Substitutions in a nanobody directed at a fungal CENP-V/GFA domain

The target was a CENP-V/GFA domain-containing protein from Sordariales.

Target sequence: MTPTLSCHCGRVTLTLPSLPPYINECHCTVCYKYGVLWGYFPRRDVDIKMSDGATLQKYVRTDEGSDGDISFNRCSHCGCIVCWFGETVPKGGFDGPEKMGVNCRMAAEGTLDGVELRVSRQPPKRS

Starting nanobody, numbered sequentially along the chain: DVQLQASGGGSVQAGGSLRLSCVASQNVLDKYVFGWYRQVPGSQRERVALIFQDYTKYAGSVEGRFTISRDNAKNSIYLQMNNLKPEDSAVYYCRAGDVYPYWGQGTQVTVSS

Predicted complex (target, then binder):
Amino acid sequence: MTPTLSCHCGRVTLTLPSLPPYINECHCTVCYKYGVLWGYFPRRDVDIKMSDGATLQKYVRTDEGSDGDISFNRCSHCGCIVCWFGETVPKGGFDGPEKMGVNCRMAAEGTLDGVELRVSRQPPKRS
Amino acid sequence: DVQLQASGGGSVQAGGSLRLSCVASQNVLDKYVFGWYRQVPGSQRERVALIFQDYTKYAGSVEGRFTISRDNAKNSIYLQMNNLKPEDSAVYYCRAGDVYPYWGQGTQVTVSS
Repeated sequence: MTPTLSCHCGRVTLTLPSLPPYINECHCTVCYKYGVLWGYFPRRDVDIKMSDGATLQKYVRTDEGSDGDISFNRCSHCGCIVCWFGETVPKGGFDGPEKMGVNCRMAAEGTLDGVELRVSRQPPKRS
Repeated sequence: DVQLQASGGGSVQAGGSLRLSCVASQNVLDKYVFGWYRQVPGSQRERVALIFQDYTKYAGSVEGRFTISRDNAKNSIYLQMNNLKPEDSAVYYCRAGDVYPYWGQGTQVTVSS
């Protein structure tokens, strides 16, 4: 039995290879505003399907020392944040990192019962 | 909160080798994507190599010459740089993280012809 995540409108679905070993409530400035719960997997292990003309719309952060190497992705129809994954950067010319995050808020209620919840925060900048 | 300490830079002649090391303050090598980046003054940082678990990726300009590796027992990531060219001269930075990057301090690599 493989877990499935879906945006609210059903047009974007992710099929996971397993339940994640933990879910991460990330409190960096972007993730806090999105209200996301990340499960992590190798990109190649997650199957992403889109239907009825929906696409993934991207937000690529470049603040806080970020170099544009990942995108946050949302359903083009209903706006749900479904995942982040690596982007090809112009300098260097190779694909992004193999790791991706899937937003486990897109799971049906009860799917993640028993999965460890971790909370993480963006570290403060110090001089 | 992760601190990264990079070392191993230096000066070598073209064709030489260097090994860079990056030590993480915590046991996080299985958790984050780690990478080596380099920067020449006046340019943007260039992604050189990435490692996540056993998956590695390299910039085309270094593939076949550079090898990224890890040692979980030592909380360390390495970059073995062989057959160095003057074009490889840069400040090299170790990076860890996903949506929020943790950067190490740079280590200078200088390759003379």

All structures and all effects of sequence changes were inferred from a predictive model, and none was measured.

The first trial applied K31N/Y100N/P101V to the starting nanobody, the initial template. In CDR1, K31 formed a backbone hydrogen bond with target K99; in CDR3, Y100 lay against target E64, Q122 and P123, and P101 against target G65. Predicted affinity fell sharply, and no reliable binding pose emerged. Losing both an aromatic surface and a rigid proline may have loosened CDR3, although the individual effects could not be separated.

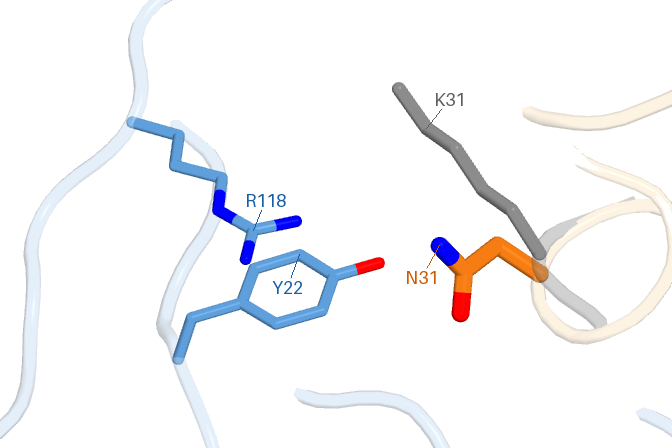
K31N laid onto the template's pose near target Y22 and R118, with the old side chain gray, the new one orange and target residues blue. In every panel, a dashed line is a polar contact in that particular model; the text counts only contacts that most of the models share.

Trial 2 introduced L50Y/Y58A/Y102F. In CDR2, L50 rested on target F94, G96 and P97, while Y58 only grazed F94; Y102 in CDR3 touched target P123. The predicted effect was strongly negative, leaving the complex poorly defined. Tyrosine may have been too bulky for the space that leucine filled against the target loop.

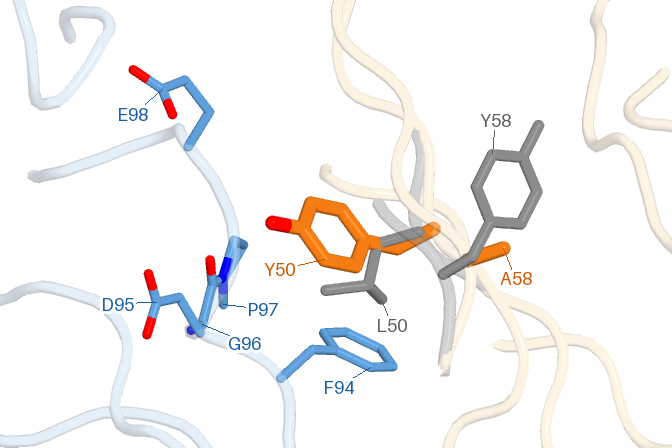
L50Y and Y58A laid onto the template's pose beside target residues F94 to E98.

Trial 3, Y32N/F52L/D98S, altered a residue in each CDR. Y32 brushed target K99, F52 contacted target P42, E98 and K99, and D98 lay against target W84 while forming a salt bridge with K99. Predicted affinity decreased greatly, and the nanobody could not be placed with confidence. The combination removed aromatic bulk and a complementary charge around the same target lysine, a plausible cause.

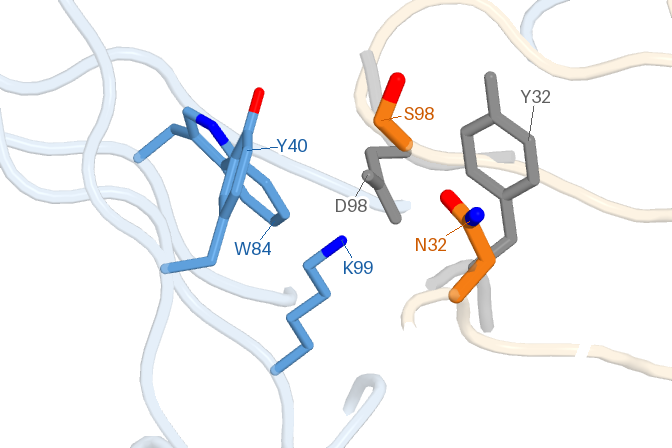
D98S and Y32N laid onto the template's pose near target Y40, W84 and K99.

In trial 4, L50E/D98R replaced the leucine on the target's F94–P97 loop and the aspartate paired with target K99. Predicted affinity fell steeply, with no dependable pose. Either substitution could have been responsible, since one put a charge on a largely nonpolar patch and the other set a positive side chain beside a lysine.

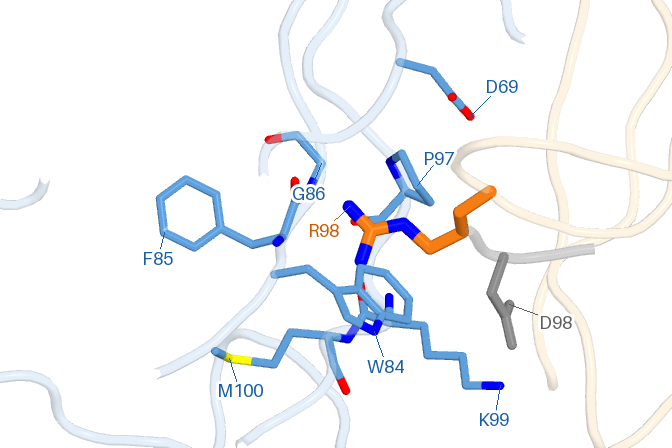
D98R laid onto the template's pose among target D69, W84 and K99.

Trial 5 tested Y55G/Y102M. Y55 in CDR2 covered target P42, R44 and E98, and Y102 met target P123. The predicted effect was large and negative, and the binding mode became uncertain. Glycine offered no side chain to cover that surface and probably made CDR2 more flexible, though the methionine may also have contributed.

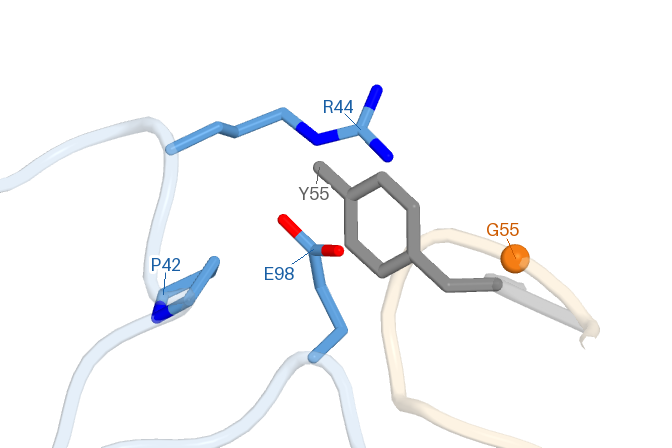
Y55G laid onto the template's pose facing target P42, R44 and E98.

Trial 6 made the single substitution F52Y, adding a hydroxyl to the ring that contacted target P42, E98 and K99. Predicted affinity decreased sharply, and no convincing complex was obtained. The template's contacts did not explain so large a response.

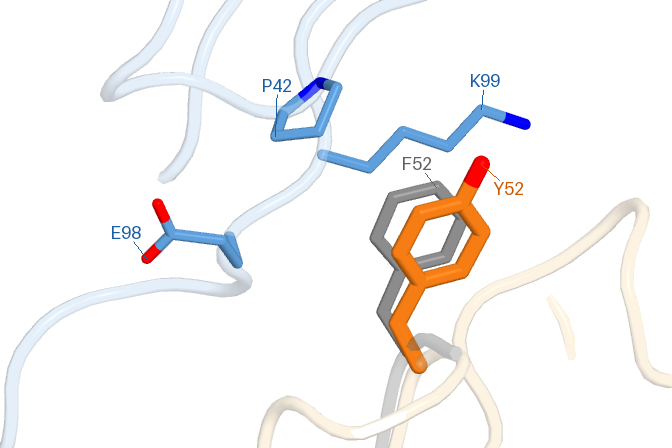
F52Y laid onto the template's pose with target P42, E98 and K99.

Conversely, Y100F in trial 7 removed a hydroxyl, from the ring lying against target E64, Q122 and P123. There was a large fall in predicted affinity, again without a trustworthy pose. The hydroxyl may have suited these partly polar surroundings, but no hydrogen bond had been identified for it.

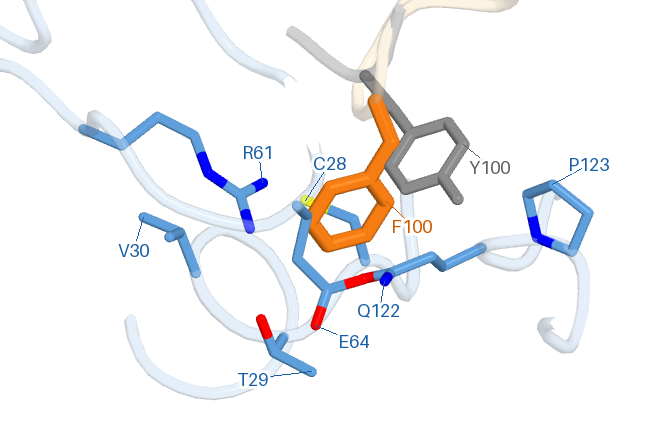
Y100F laid onto the template's pose near target E64, Q122 and P123.

Trial 8 combined K31D/F52Y, changing the lysine whose backbone bonded to target K99 and the ring that touched target P42, E98 and K99. Predicted affinity rose, and this variant became the template. D31 preserved the backbone bond, while Y52 contacted E98 and K99 but no longer P42. Because F52Y alone had been strongly unfavorable, K31D made the difference in this pairing, probably by replacing a positive charge with a negative one near target K99 and R118.

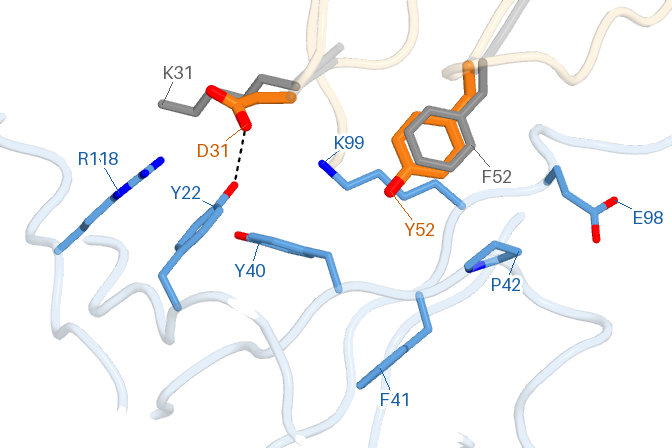
F52Y and K31D with target Y22, P42, E98, K99 and R118.

Trial 9 added V33E/P101T to this template. V33 in CDR1 sat against target P97 and K99, and P101 against target G65. The predicted effect was negative. E33 retained P97 and hydrogen-bonded to the backbone of target E98 and K99, but T101 only skimmed target G65, S66 and D69. Nanobody R47 gained target G96, while both R47 and K57 lost contacts with target D95. The new bonds apparently did not offset the cost of partly burying a glutamate, of losing the proline, or both.

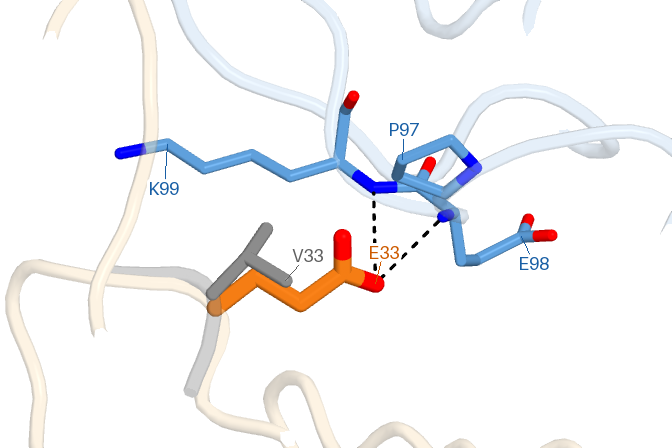
V33E beside target P97, E98 and K99.

Y58R/D98N/V99I followed in trial 10. Y58 was marginally in contact with target F94, and D98 held its salt bridge to target K99. V99 occupied a hydrophobic pocket formed by target C31, I70, F72 and W84, with its backbone bonded to target R61. Predicted affinity decreased. R58 remained peripheral, N98 replaced the salt bridge with a hydrogen bond, and I99 reached target W38 but lost the R61 bond. Despite an added contact between nanobody Y100 and target Q122, the weakened polar anchoring probably outweighed the extra packing.

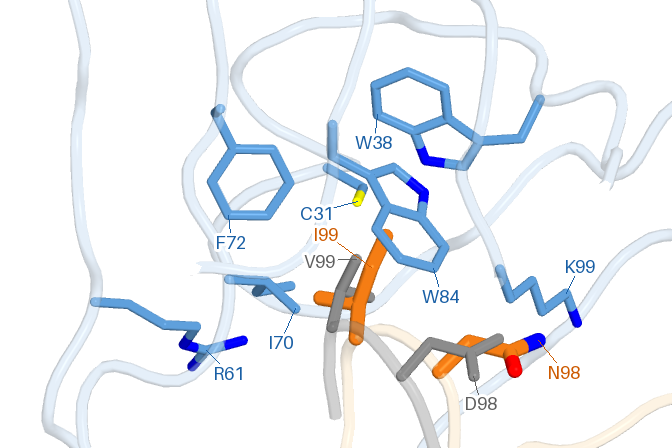
V99I and D98N with target W38, R61, F72, W84 and K99.

Trial 11 introduced L50F/Y55M/Y102D. L50 lay on the target's F94–P97 loop and Y55 on target P42, R44 and E98, whereas Y102 had no persistent partner in this template. Predicted affinity fell considerably, and the pose was unresolved. As in trial 2, a ring at position 50 may have crowded the loop, though the loss of Y55 was an equally plausible cause.

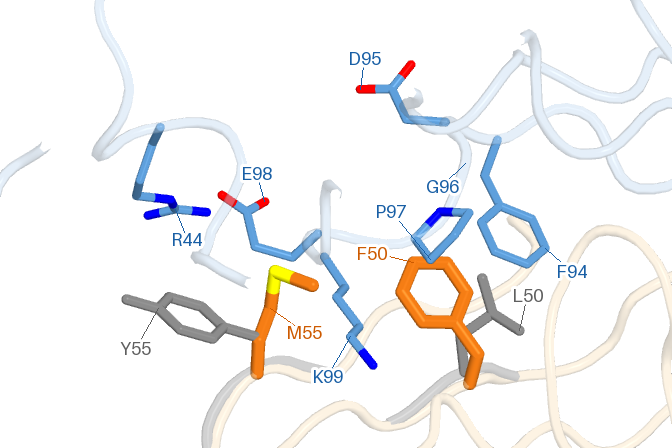
L50F and Y55M laid onto the template's pose near target R44, F94, P97 and E98.

In trial 12, Y52W enlarged the aromatic residue that touched target E98 and K99. Predicted affinity increased, and the substitution was carried into the template. W52 contacted target F41, P42 and K99, while nanobody Y32 gained a hydrogen bond to target Q122 and nanobody K57 gained packing against target E98. The broader indole ring probably covered the nonpolar F41–P42 surface more fully.

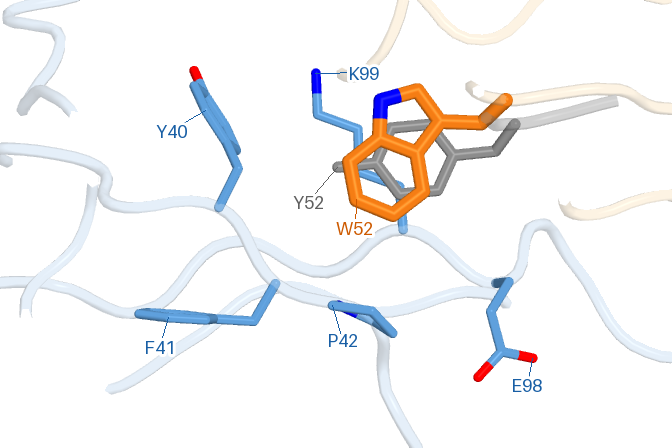
Y52W with target F41, P42, E98 and K99.

Trial 13 examined P101E, at a proline now resting on target G65 and S66. The predicted effect was strongly negative, and no well-defined complex remained. Glutamate would have released the backbone constraint and brought a negative charge close to target E64 and D67, both plausible penalties.

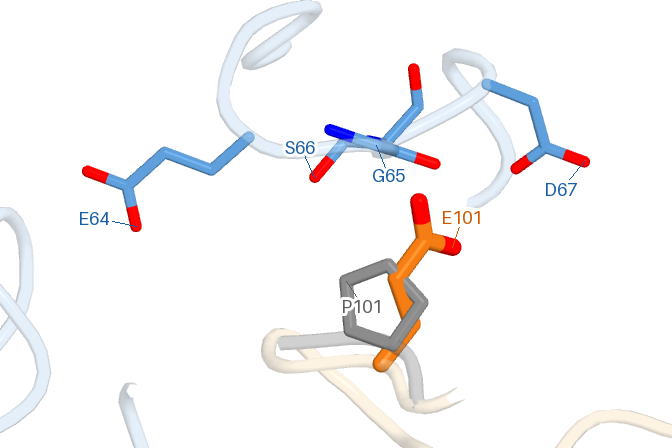
P101E laid onto the template's pose beside target E64, G65, S66 and D67.

Trial 14 paired Y32L/D98H. Y32 touched and hydrogen-bonded to target Q122, and D98 contacted target W84 and formed the salt bridge with target K99. Predicted affinity fell. L32 made only a glancing contact with K99, and H98 lay instead against target D69 and I70. Each substitution removed a polar interaction, so either could have accounted for the decline.

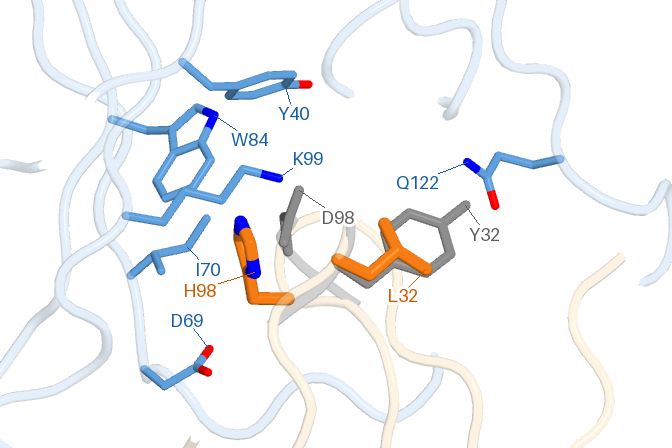
D98H and Y32L with target D69, I70, W84, K99 and Q122.

K57L in trial 15 replaced a CDR2 lysine that lay along target F94, formed salt bridges with target D95 and E98, and bonded to the backbone of target G96. A decrease in predicted affinity resulted. L57 packed against F94, G96 and P97, and nanobody Y32 lost its bond to target Q122. Leucine could cover the loop, but evidently did not replace the lysine's complementarity to its acidic residues.

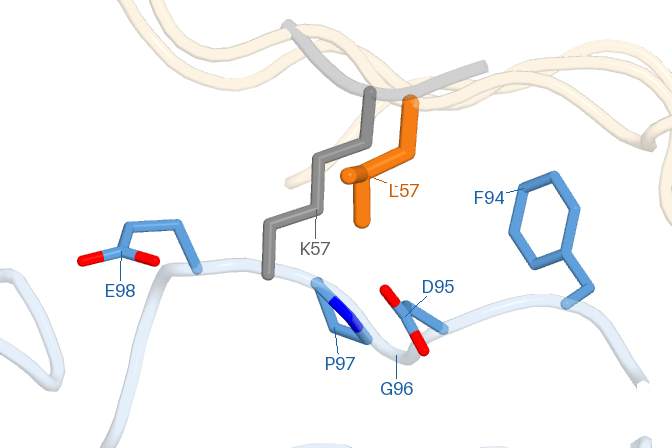
K57L against target residues F94 to E98.

Trial 16 applied W52Y/Y55V/T56I within CDR2. W52 covered target F41, P42 and K99, Y55 covered target P42, R44 and E98, and T56 had no stable contact. Predicted affinity decreased steeply, and the model found no reliable placement. Shrinking both aromatic residues may have left too little surface against P42.

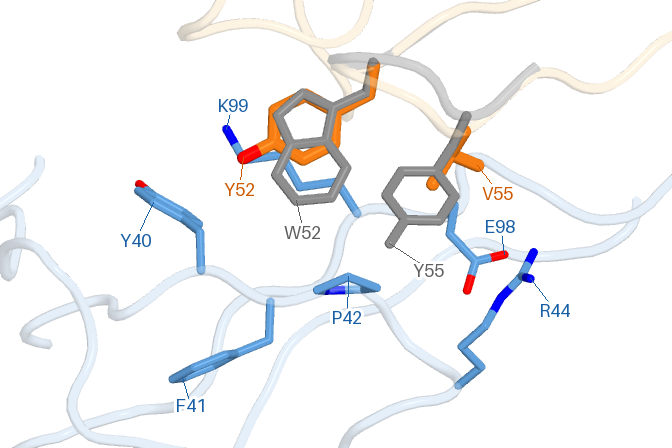
W52Y and Y55V laid onto the template's pose near target F41, P42, R44 and E98.

Trial 17 applied W52Y/T56I/G97S. Of these residues, only W52, on target F41, P42 and K99, engaged the target consistently; T56 and the CDR3 residue G97 did not. The predicted effect was positive, and the variant became the template. Y52 contacted target P42, E98 and K99, I56 had no lasting partner, and S97 lightly touched K99. Nanobody D31 moved its salt bridge from target R118 to K99 and gained target Y22. Framework R47 gained a salt bridge with target D67 but lost its bond to the target's E87 backbone, and nanobody Y32 lost its bond to target Q122.

Since this variant differed from that of trial 8 only by T56I/G97S, those substitutions may have acted indirectly by shaping the loops. The contrast with trial 16 could have reflected the retention of Y55, the addition of S97, or both.

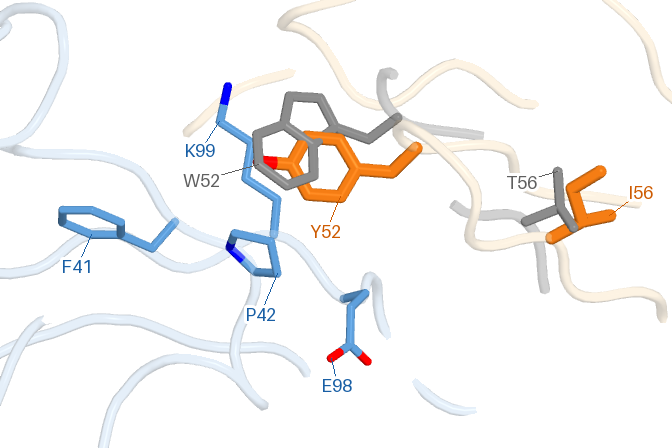
W52Y and T56I with target F41, P42, E98 and K99.

Trial 18 tested K57D, at a lysine whose only steady contact in this template was target F94. Predicted affinity fell sharply. D57 still touched F94 and nanobody V99 gained target W38, but nanobody R47 lost its bond to the F94 backbone and Y55 lost target P42 and R44. Repulsion from target D95 and E98 probably disturbed this side of the interface, consistent with the milder penalty for neutral leucine in trial 15.

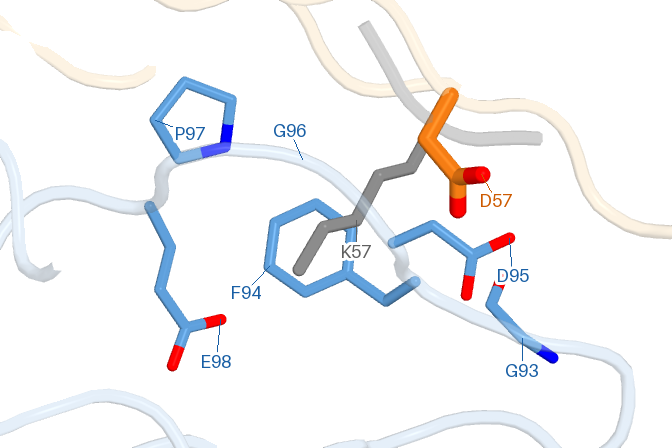
K57D beside target F94, D95, G96 and E98.

The best design was therefore that of trial 17, which carried K31D/F52Y/T56I/G97S. Its interface was modelled with confidence, and its predicted affinity was far above that of the starting nanobody.

Final sequence: DVQLQASGGGSVQAGGSLRLSCVASQNVLDDYVFGWYRQVPGSQRERVALIYQDYIKYAGSVEGRFTISRDNAKNSIYLQMNNLKPEDSAVYYCRASDVYPYWGQGTQVTVSS

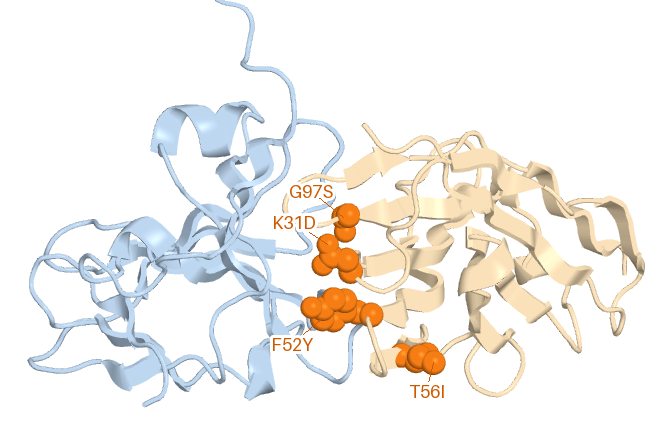
The final complex, with the target pale blue, the nanobody pale orange and the side chains that differ from the start as orange spheres.

Overall, the predictions favored a binder that matched the target's local charges. An aspartate at binder position 31 paired with target K99, and D98, which had initially served that lysine, ended up bonded to target N24, Y40 and R121. Basic residues suited the acidic loops, with binder R47 and R95 meeting target D67 and D69, and lysine preferred at position 57.

Packing came from binder V99 in the pocket around target F72 and W84, V33 and L50 on the target's F94–P97 loop, and aromatic residues at 52 and 55 over target P42. Tyrosine and tryptophan both served at 52 when D31 was present. Binder Y100 and P101, together with framework W103, held the target's E64–S66 segment.

The clearest substitutions to avoid were leucine or aspartate at binder position 57, phenylalanine at 100, glutamate at 101, and tyrosine at 52 in the otherwise unchanged starting sequence. Every variant that replaced L50, Y55 or D98 also had lower predicted affinity, so the predictions favored keeping them, although none was changed in isolation.